User: The target is an Fe-S cluster protector protein from Nitrospirales, possibly a single domain of it: MAMELCSKCGKPGEPVEEPLYMGKIEPLIKANVCLPCWTEWTNMRVMVINELRLNLGDPSGREQLKQQMWTFLNLPKDE
The starting nanobody is: QVQLVESGGGLVQAGGSLRLSCAASGSTSRINKEGWYRQAPGKERELVAAINVRVGNIYYADSVKGRFTISRDNAKNTVYLQMNSLKPEDTAVYYCAATLIYSPERYWGQGTQVTVSS

Structure prediction before any mutation:
Amino acid sequence: MAMELCSKCGKPGEPVEEPLYMGKIEPLIKANVCLPCWTEWTNMRVMVINELRLNLGDPSGREQLKQQMWTFLNLPKDE
Amino acid sequence: QVQLVESGGGLVQAGGSLRLSCAASGSTSRINKEGWYRQAPGKERELVAAINVRVGNIYYADSVKGRFTISRDNAKNTVYLQMNSLKPEDTAVYYCAATLIYSPERYWGQGTQVTVSS
Repeated sequence: MAMELCSKCGKPGEPVEEPLYMGKIEPLIKANVCLPCWTEWTNMRVMVINELRLNLGDPSGREQLKQQMWTFLNLPKDE
Repeated sequence: QVQLVESGGGLVQAGGSLRLSCAASGSTSRINKEGWYRQAPGKERELVAAINVRVGNIYYADSVKGRFTISRDNAKNTVYLQMNSLKPEDTAVYYCAATLIYSPERYWGQGTQVTVSS
């Protein structure tokens, strides 16, 4: 059954069913983001890493990437 | 554990209006999305309108755009569907649904009948 309202595009969409290996935030992504918008993020992610020259071996680089993802996908904030 | 109770259905002439209400109780602070679905006899349940309580976006099915308005009273944990310019094809059982922030599973109300006569 399609999700009724993707946080990014604001439309119903196909859910993300494959494992994402995102740890504690994976349920949040799957509850809020449709597959097309997740795909858009995976493409944007490559550009973000290259443009900002992120070092993903470094915690600050990983945190910056996470913040870009959160903003791009319009994910709800943690309480 | 969220309970949803719909009200406001009934019989109305074509061109008329109805306002549906869906009151939520239980773990309401974790509600992420709420919406209205409808199911006509012999048809599949379809999404009519939805609201994301936390991020604020709203969706309407093309068949109801411009005629239906979804809104929410956060203090009462109640979502509304204002249905204007009703048509016989809007006849259906209308269901309220909600999801929580970390789960795609839906909680459903019992449904309320809307009948639009010509």
Where do they meet?

Reply: With nanobody residues numbered sequentially, CDR2 and the nearby framework cover the target's N-terminal loop around E4, L5 and P12. CDR1 reaches target A31 and N32, CDR3 meets L28, and CDR2 and CDR3 both touch the tail around P76. All structures and binding effects here are computed by a model, not measured. Each variant is compared with the template, the best design so far.

User: What does I58V/Y102H do?

Reply: In CDR2, I58 grazes target L5 and G10; in CDR3, Y102 rests on target L28 and hydrogen-bonds to D78. The pair is predicted to be harmless but no help, and is not kept. H102 loses both firm contacts and V58 stays marginal, though new contacts from framework Y37 to target M1 and E4 may compensate.

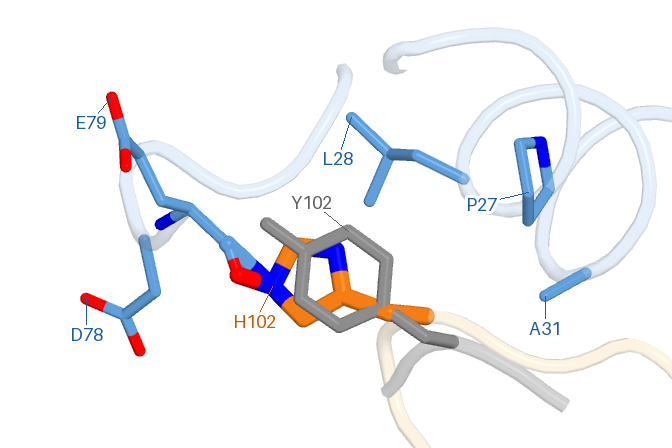
Y102H near target P27, L28, A31, D78 and E79, with the old side chain gray, the new orange and the target blue. Each close-up shows one of several predicted models, with close polar atoms joined by dashes; the text follows the consensus of the predictions, so the two can differ.

User: And I51M?

Reply: I51, in CDR2, only brushes target L5. The variant ranks about level, so the template stands. Methionine makes the same faint contact.

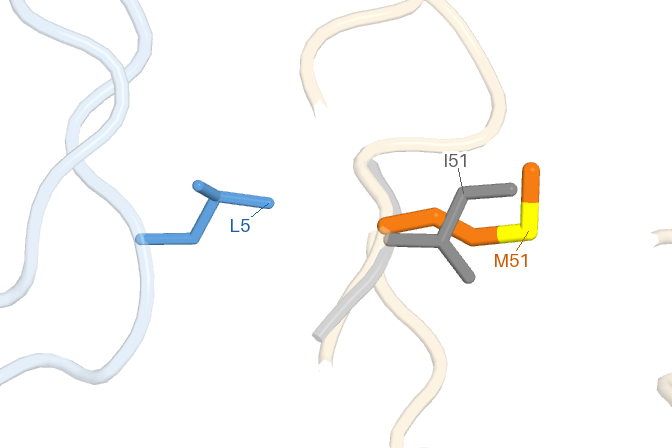
I51M beside target L5.

User: What about I51M/Y102S?

Reply: I51 again skims target L5, while Y102 engages L28 and D78. This variant is predicted to bind better and becomes the template. S102 lightly touches target P27, L28, A31 and D78, and binder K33 gains contact with E4. Since I51M alone is neutral, serine probably makes the difference, perhaps fitting more easily than either ring.

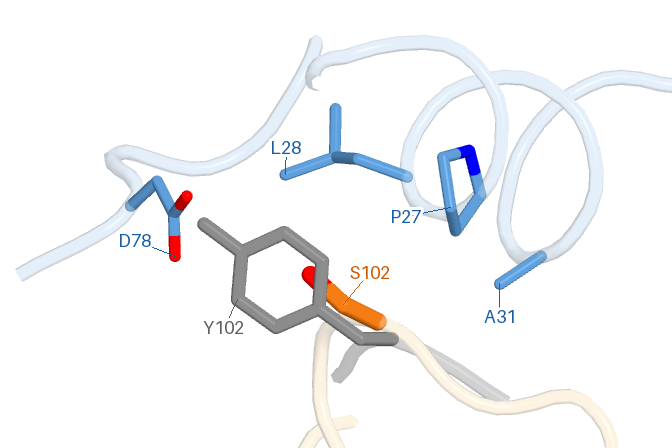
Y102S among target P27, L28, A31 and D78.

User: How does K33R/M51I fare?

Reply: K33, in CDR1, lies against target E4 and hydrogen-bonds to the backbone of L5 and A31; M51 grazes L5. The calculation disfavors the pair. No reliable binding pose emerges, and neither swap can be singled out.

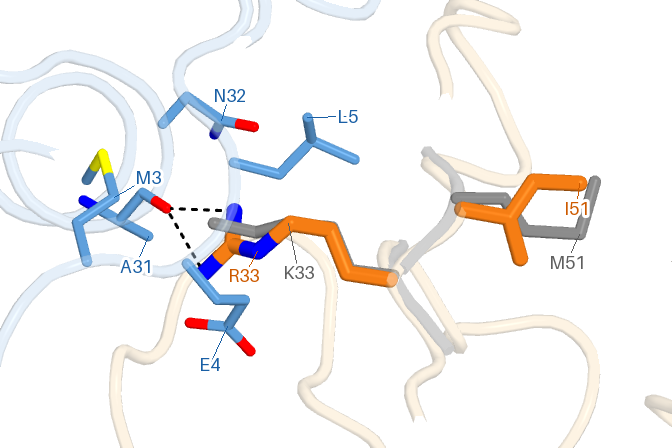
K33R/M51I with target M3, E4, L5, A31 and N32.

User: What happens with N52Y?

Reply: N52, in CDR2, sits at the fringe of target L5, S7 and N32. Tyrosine is expected to reduce affinity. The model cannot place the nanobody with confidence, possibly because the ring needs more room than this spot offers.

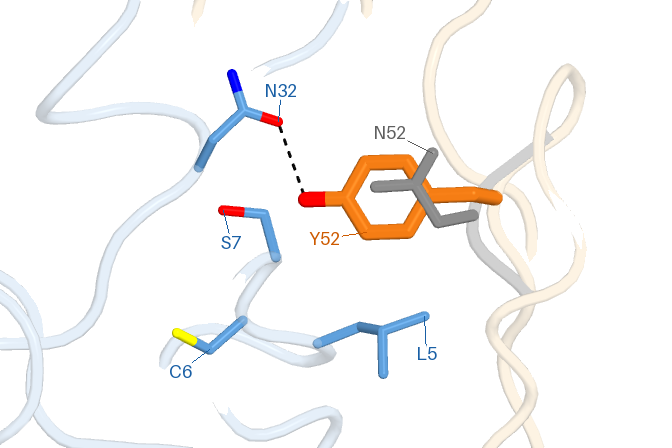
N52Y near target L5, C6, S7 and N32.

User: And A50W?

Reply: A50, at the start of CDR2, presses against target L5. This variant is predicted to bind far worse, with no dependable pose. Where a methyl group already reaches the target, an indole probably pushes the surfaces apart.

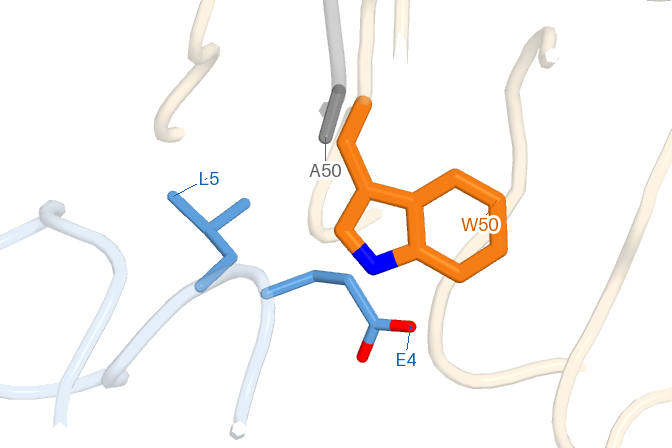
A50W facing target E4 and L5.

User: What does K33V change?

Reply: It removes the lysine that touches target E4 and bonds to the L5 and A31 backbone. Predicted affinity holds about steady, and the swap is not adopted. V33 nestles against L5 while binder Y37 and R106 gain contacts with E4, which may offset the lost bonds.

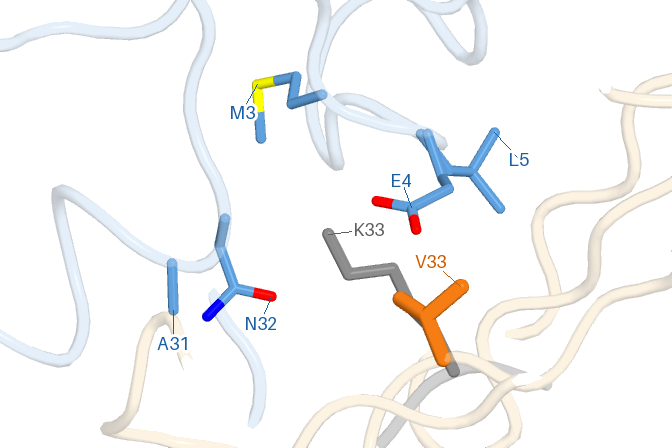
K33V with target M3, E4, L5, A31 and N32.

User: How about S103F?

Reply: S103, in CDR3, has only slight contact with target A31. Phenylalanine is predicted to be harmful. The ring gains no firmer contact, so it may remain exposed. Binder K33 loses its contact with target E4, but P104 and R106 gain others, so the contacts don't settle the cause.

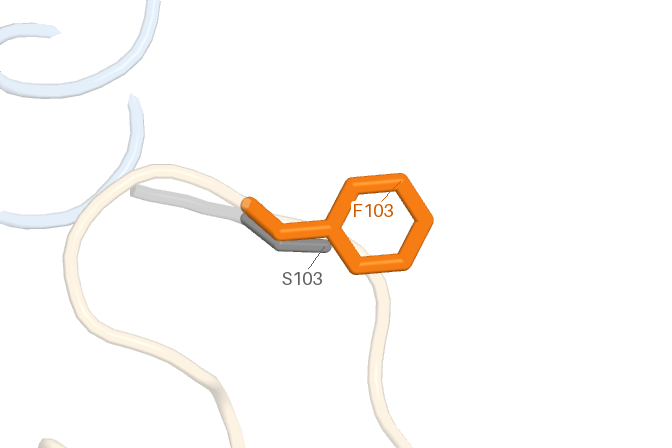
S103F, with no target residue close enough to draw.

User: And N57Q?

Reply: N57, in CDR2, lies against target L5 and G10 and hydrogen-bonds to the S7 backbone. The calculation has no real preference, leaving the template as it is. Q57 keeps those contacts and adds a bond to the C6 backbone, so extra hydrogen bonding seems to earn little here.

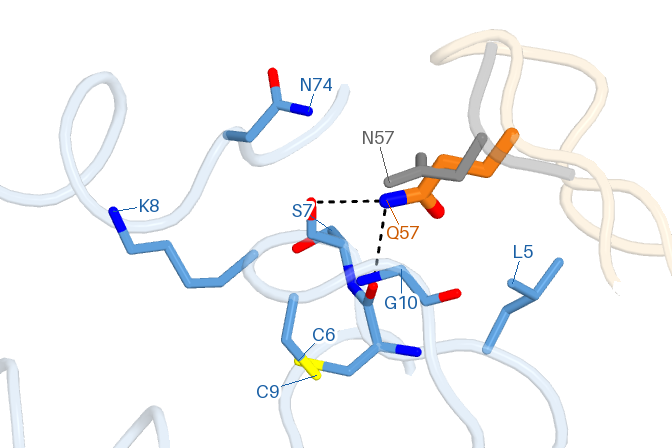
N57Q along target L5 to G10, with N74.

User: What about K33W/N57F?

Reply: Both original residues bond to the target backbone, K33 at L5 and A31, and N57 at S7. The variant ranks far lower and has no trustworthy pose. Two aromatics may overcrowd the area around target L5, though their separate effects are unknown.

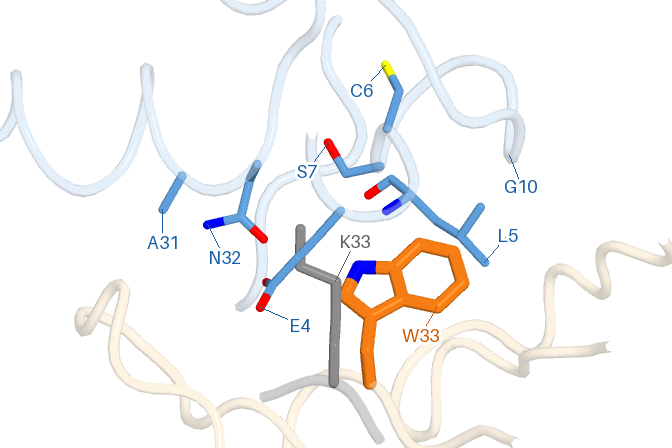
K33W with target E4 to S7, G10, A31 and N32.

User: And M51T/I58L?

Reply: M51 skims target L5, and I58 skims G10. The pair is predicted to bind worse, and the pose becomes uncertain. Such faint contacts don't explain that; one or both residues may support the shape of CDR2.

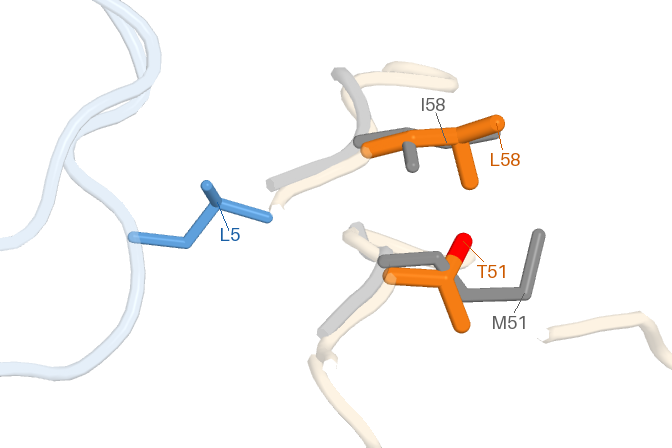
I58L and M51T near target L5.

User: What does K33R/T99S do?

Reply: K33 contacts target E4, L5 and A31, while T99, in CDR3, just reaches E4. Affinity is expected to stay similar, so neither swap carries forward. R33 forms a salt bridge with target E4 and bonds to the target's N32 and A31 backbone; S99 remains marginal. Arginine can evidently fit, which casts suspicion on M51I in the earlier pair, although T99S clouds the comparison.

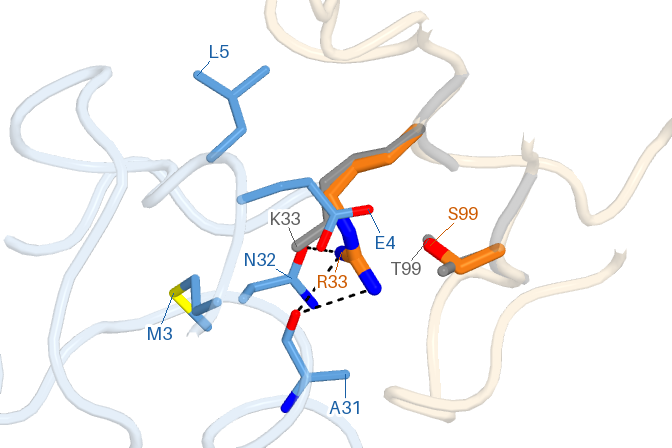
K33R/T99S with target M3, E4, L5, A31 and N32.

User: How does V55S fare?

Reply: V55, in CDR2, leans on target N74 and P76. Serine is predicted to be harmless, without displacing the template. It makes no lasting target contact, while binder Y37 picks up M1 and E4. The valine's packing appears dispensable.

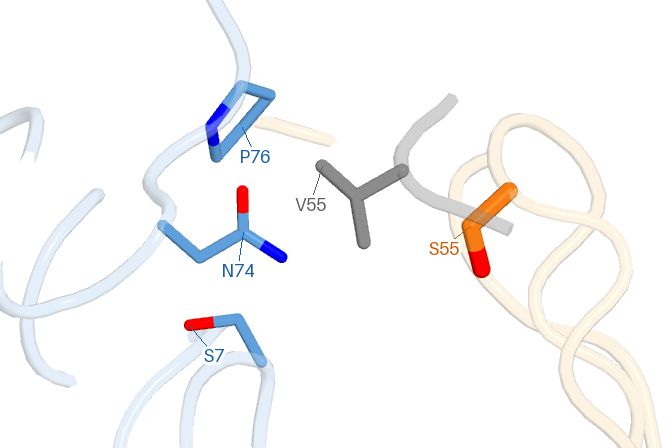
V55S near target S7, N74 and P76.

User: And N57L?

Reply: It replaces the amide that touches target L5 and G10 and bonds to the S7 backbone. Leucine is expected to enhance affinity greatly, and this becomes the template. L57 fits against target L5 and S7, binder K33 gains a salt bridge with E4, and A50 also meets E4. Covering L5 with a nonpolar side chain probably outweighs the lost hydrogen bond, a benefit glutamine would not offer.

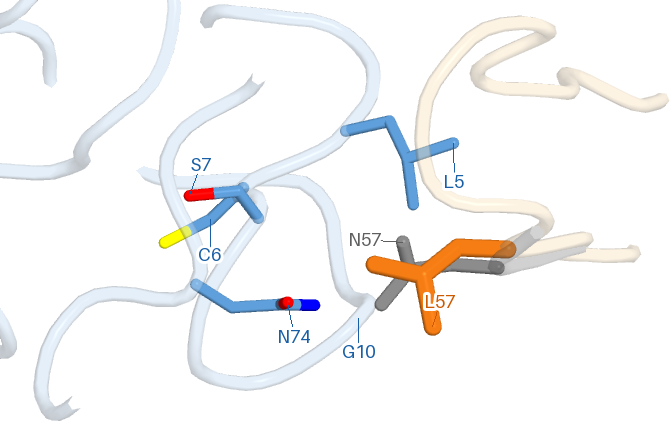
N57L with target L5, C6, S7, G10 and N74.

User: What about N52L?

Reply: N52 now lightly touches target L5 and N32. The calculation strongly disfavors the swap. L52 does pack against target L5 and S7, but binder L57 loses L5 and K33 loses its salt bridge. The leucines may compete for space, and as with tyrosine, a bulkier, less polar residue seems to fit poorly here.

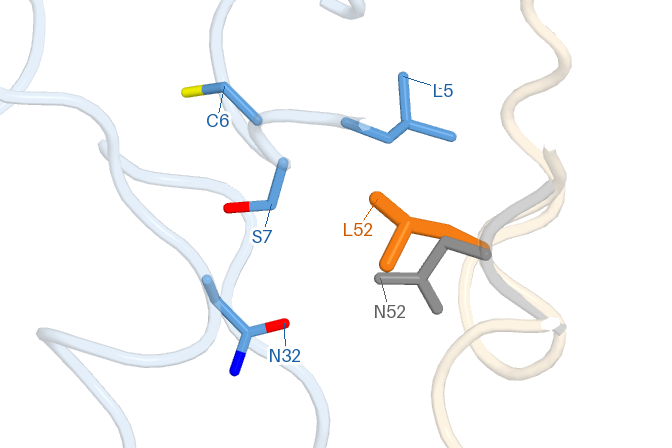
N52L near target L5, C6, S7 and N32.

User: And P104E?

Reply: P104, in CDR3, has no persistent contact with the target. Glutamate is predicted to be helpful and is kept. E104 settles against target K30, and binder S102 gains a hydrogen bond to D78. Opposite charges may contribute, though no salt bridge appears, and removing proline may let the loop adjust.

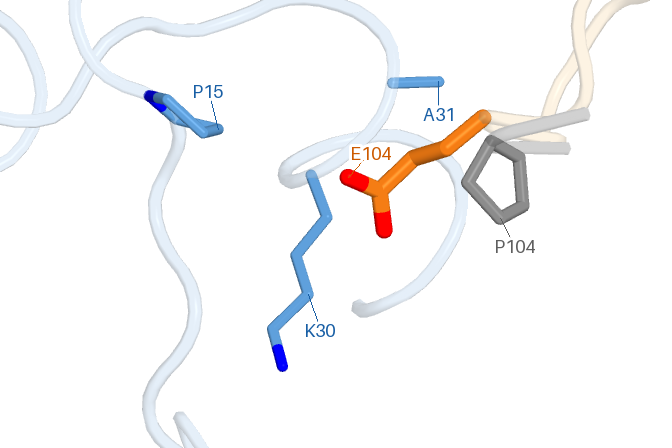
P104E near target P15, K30 and A31.

User: Which design is best overall?

Reply: The one carrying I51M/N57L/Y102S/P104E is predicted to bind far better than the start, with a confidently modelled interface: QVQLVESGGGLVQAGGSLRLSCAASGSTSRINKEGWYRQAPGKERELVAAMNVRVGLIYYADSVKGRFTISRDNAKNTVYLQMNSLKPEDTAVYYCAATLISSEERYWGQGTQVTVSS

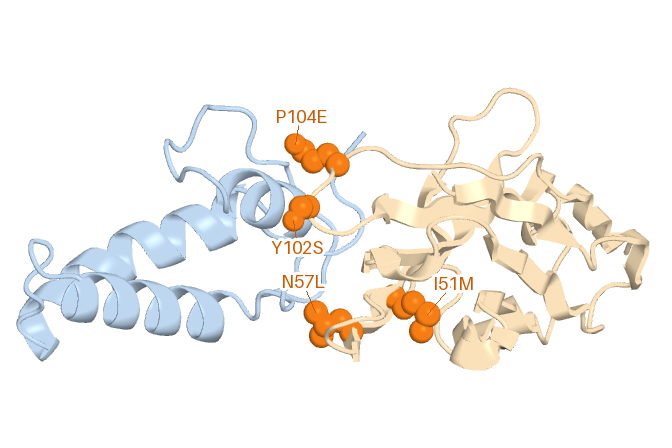
The final complex, target pale blue and binder pale orange, with changed side chains as orange spheres.

User: So what does this target want from a binder?

Reply: The predictions favor close nonpolar cover of target L5, with leucine at binder position 57 and a small alanine at 50. Beside them, target E4 pairs with the positive K33 and R106, although position 33 tolerates valine. Binder L47 and Y59 cover target P12, and N52 is best left as asparagine, which bonds to target N32 in the final model.

In CDR3, I101 spans target L28 and P76. The calculation prefers a small, polar serine at 102, near D78, and glutamate at 104, against K30. Methionine is worth retaining at 51, though its role is unclear.

It disfavors aromatics at 50, 52 and 103, paired aromatics at 33 and 57, and leucine at 52 beside L57. Extra contacts alone do not ensure better predicted binding, especially when they displace those already around target E4 and L5.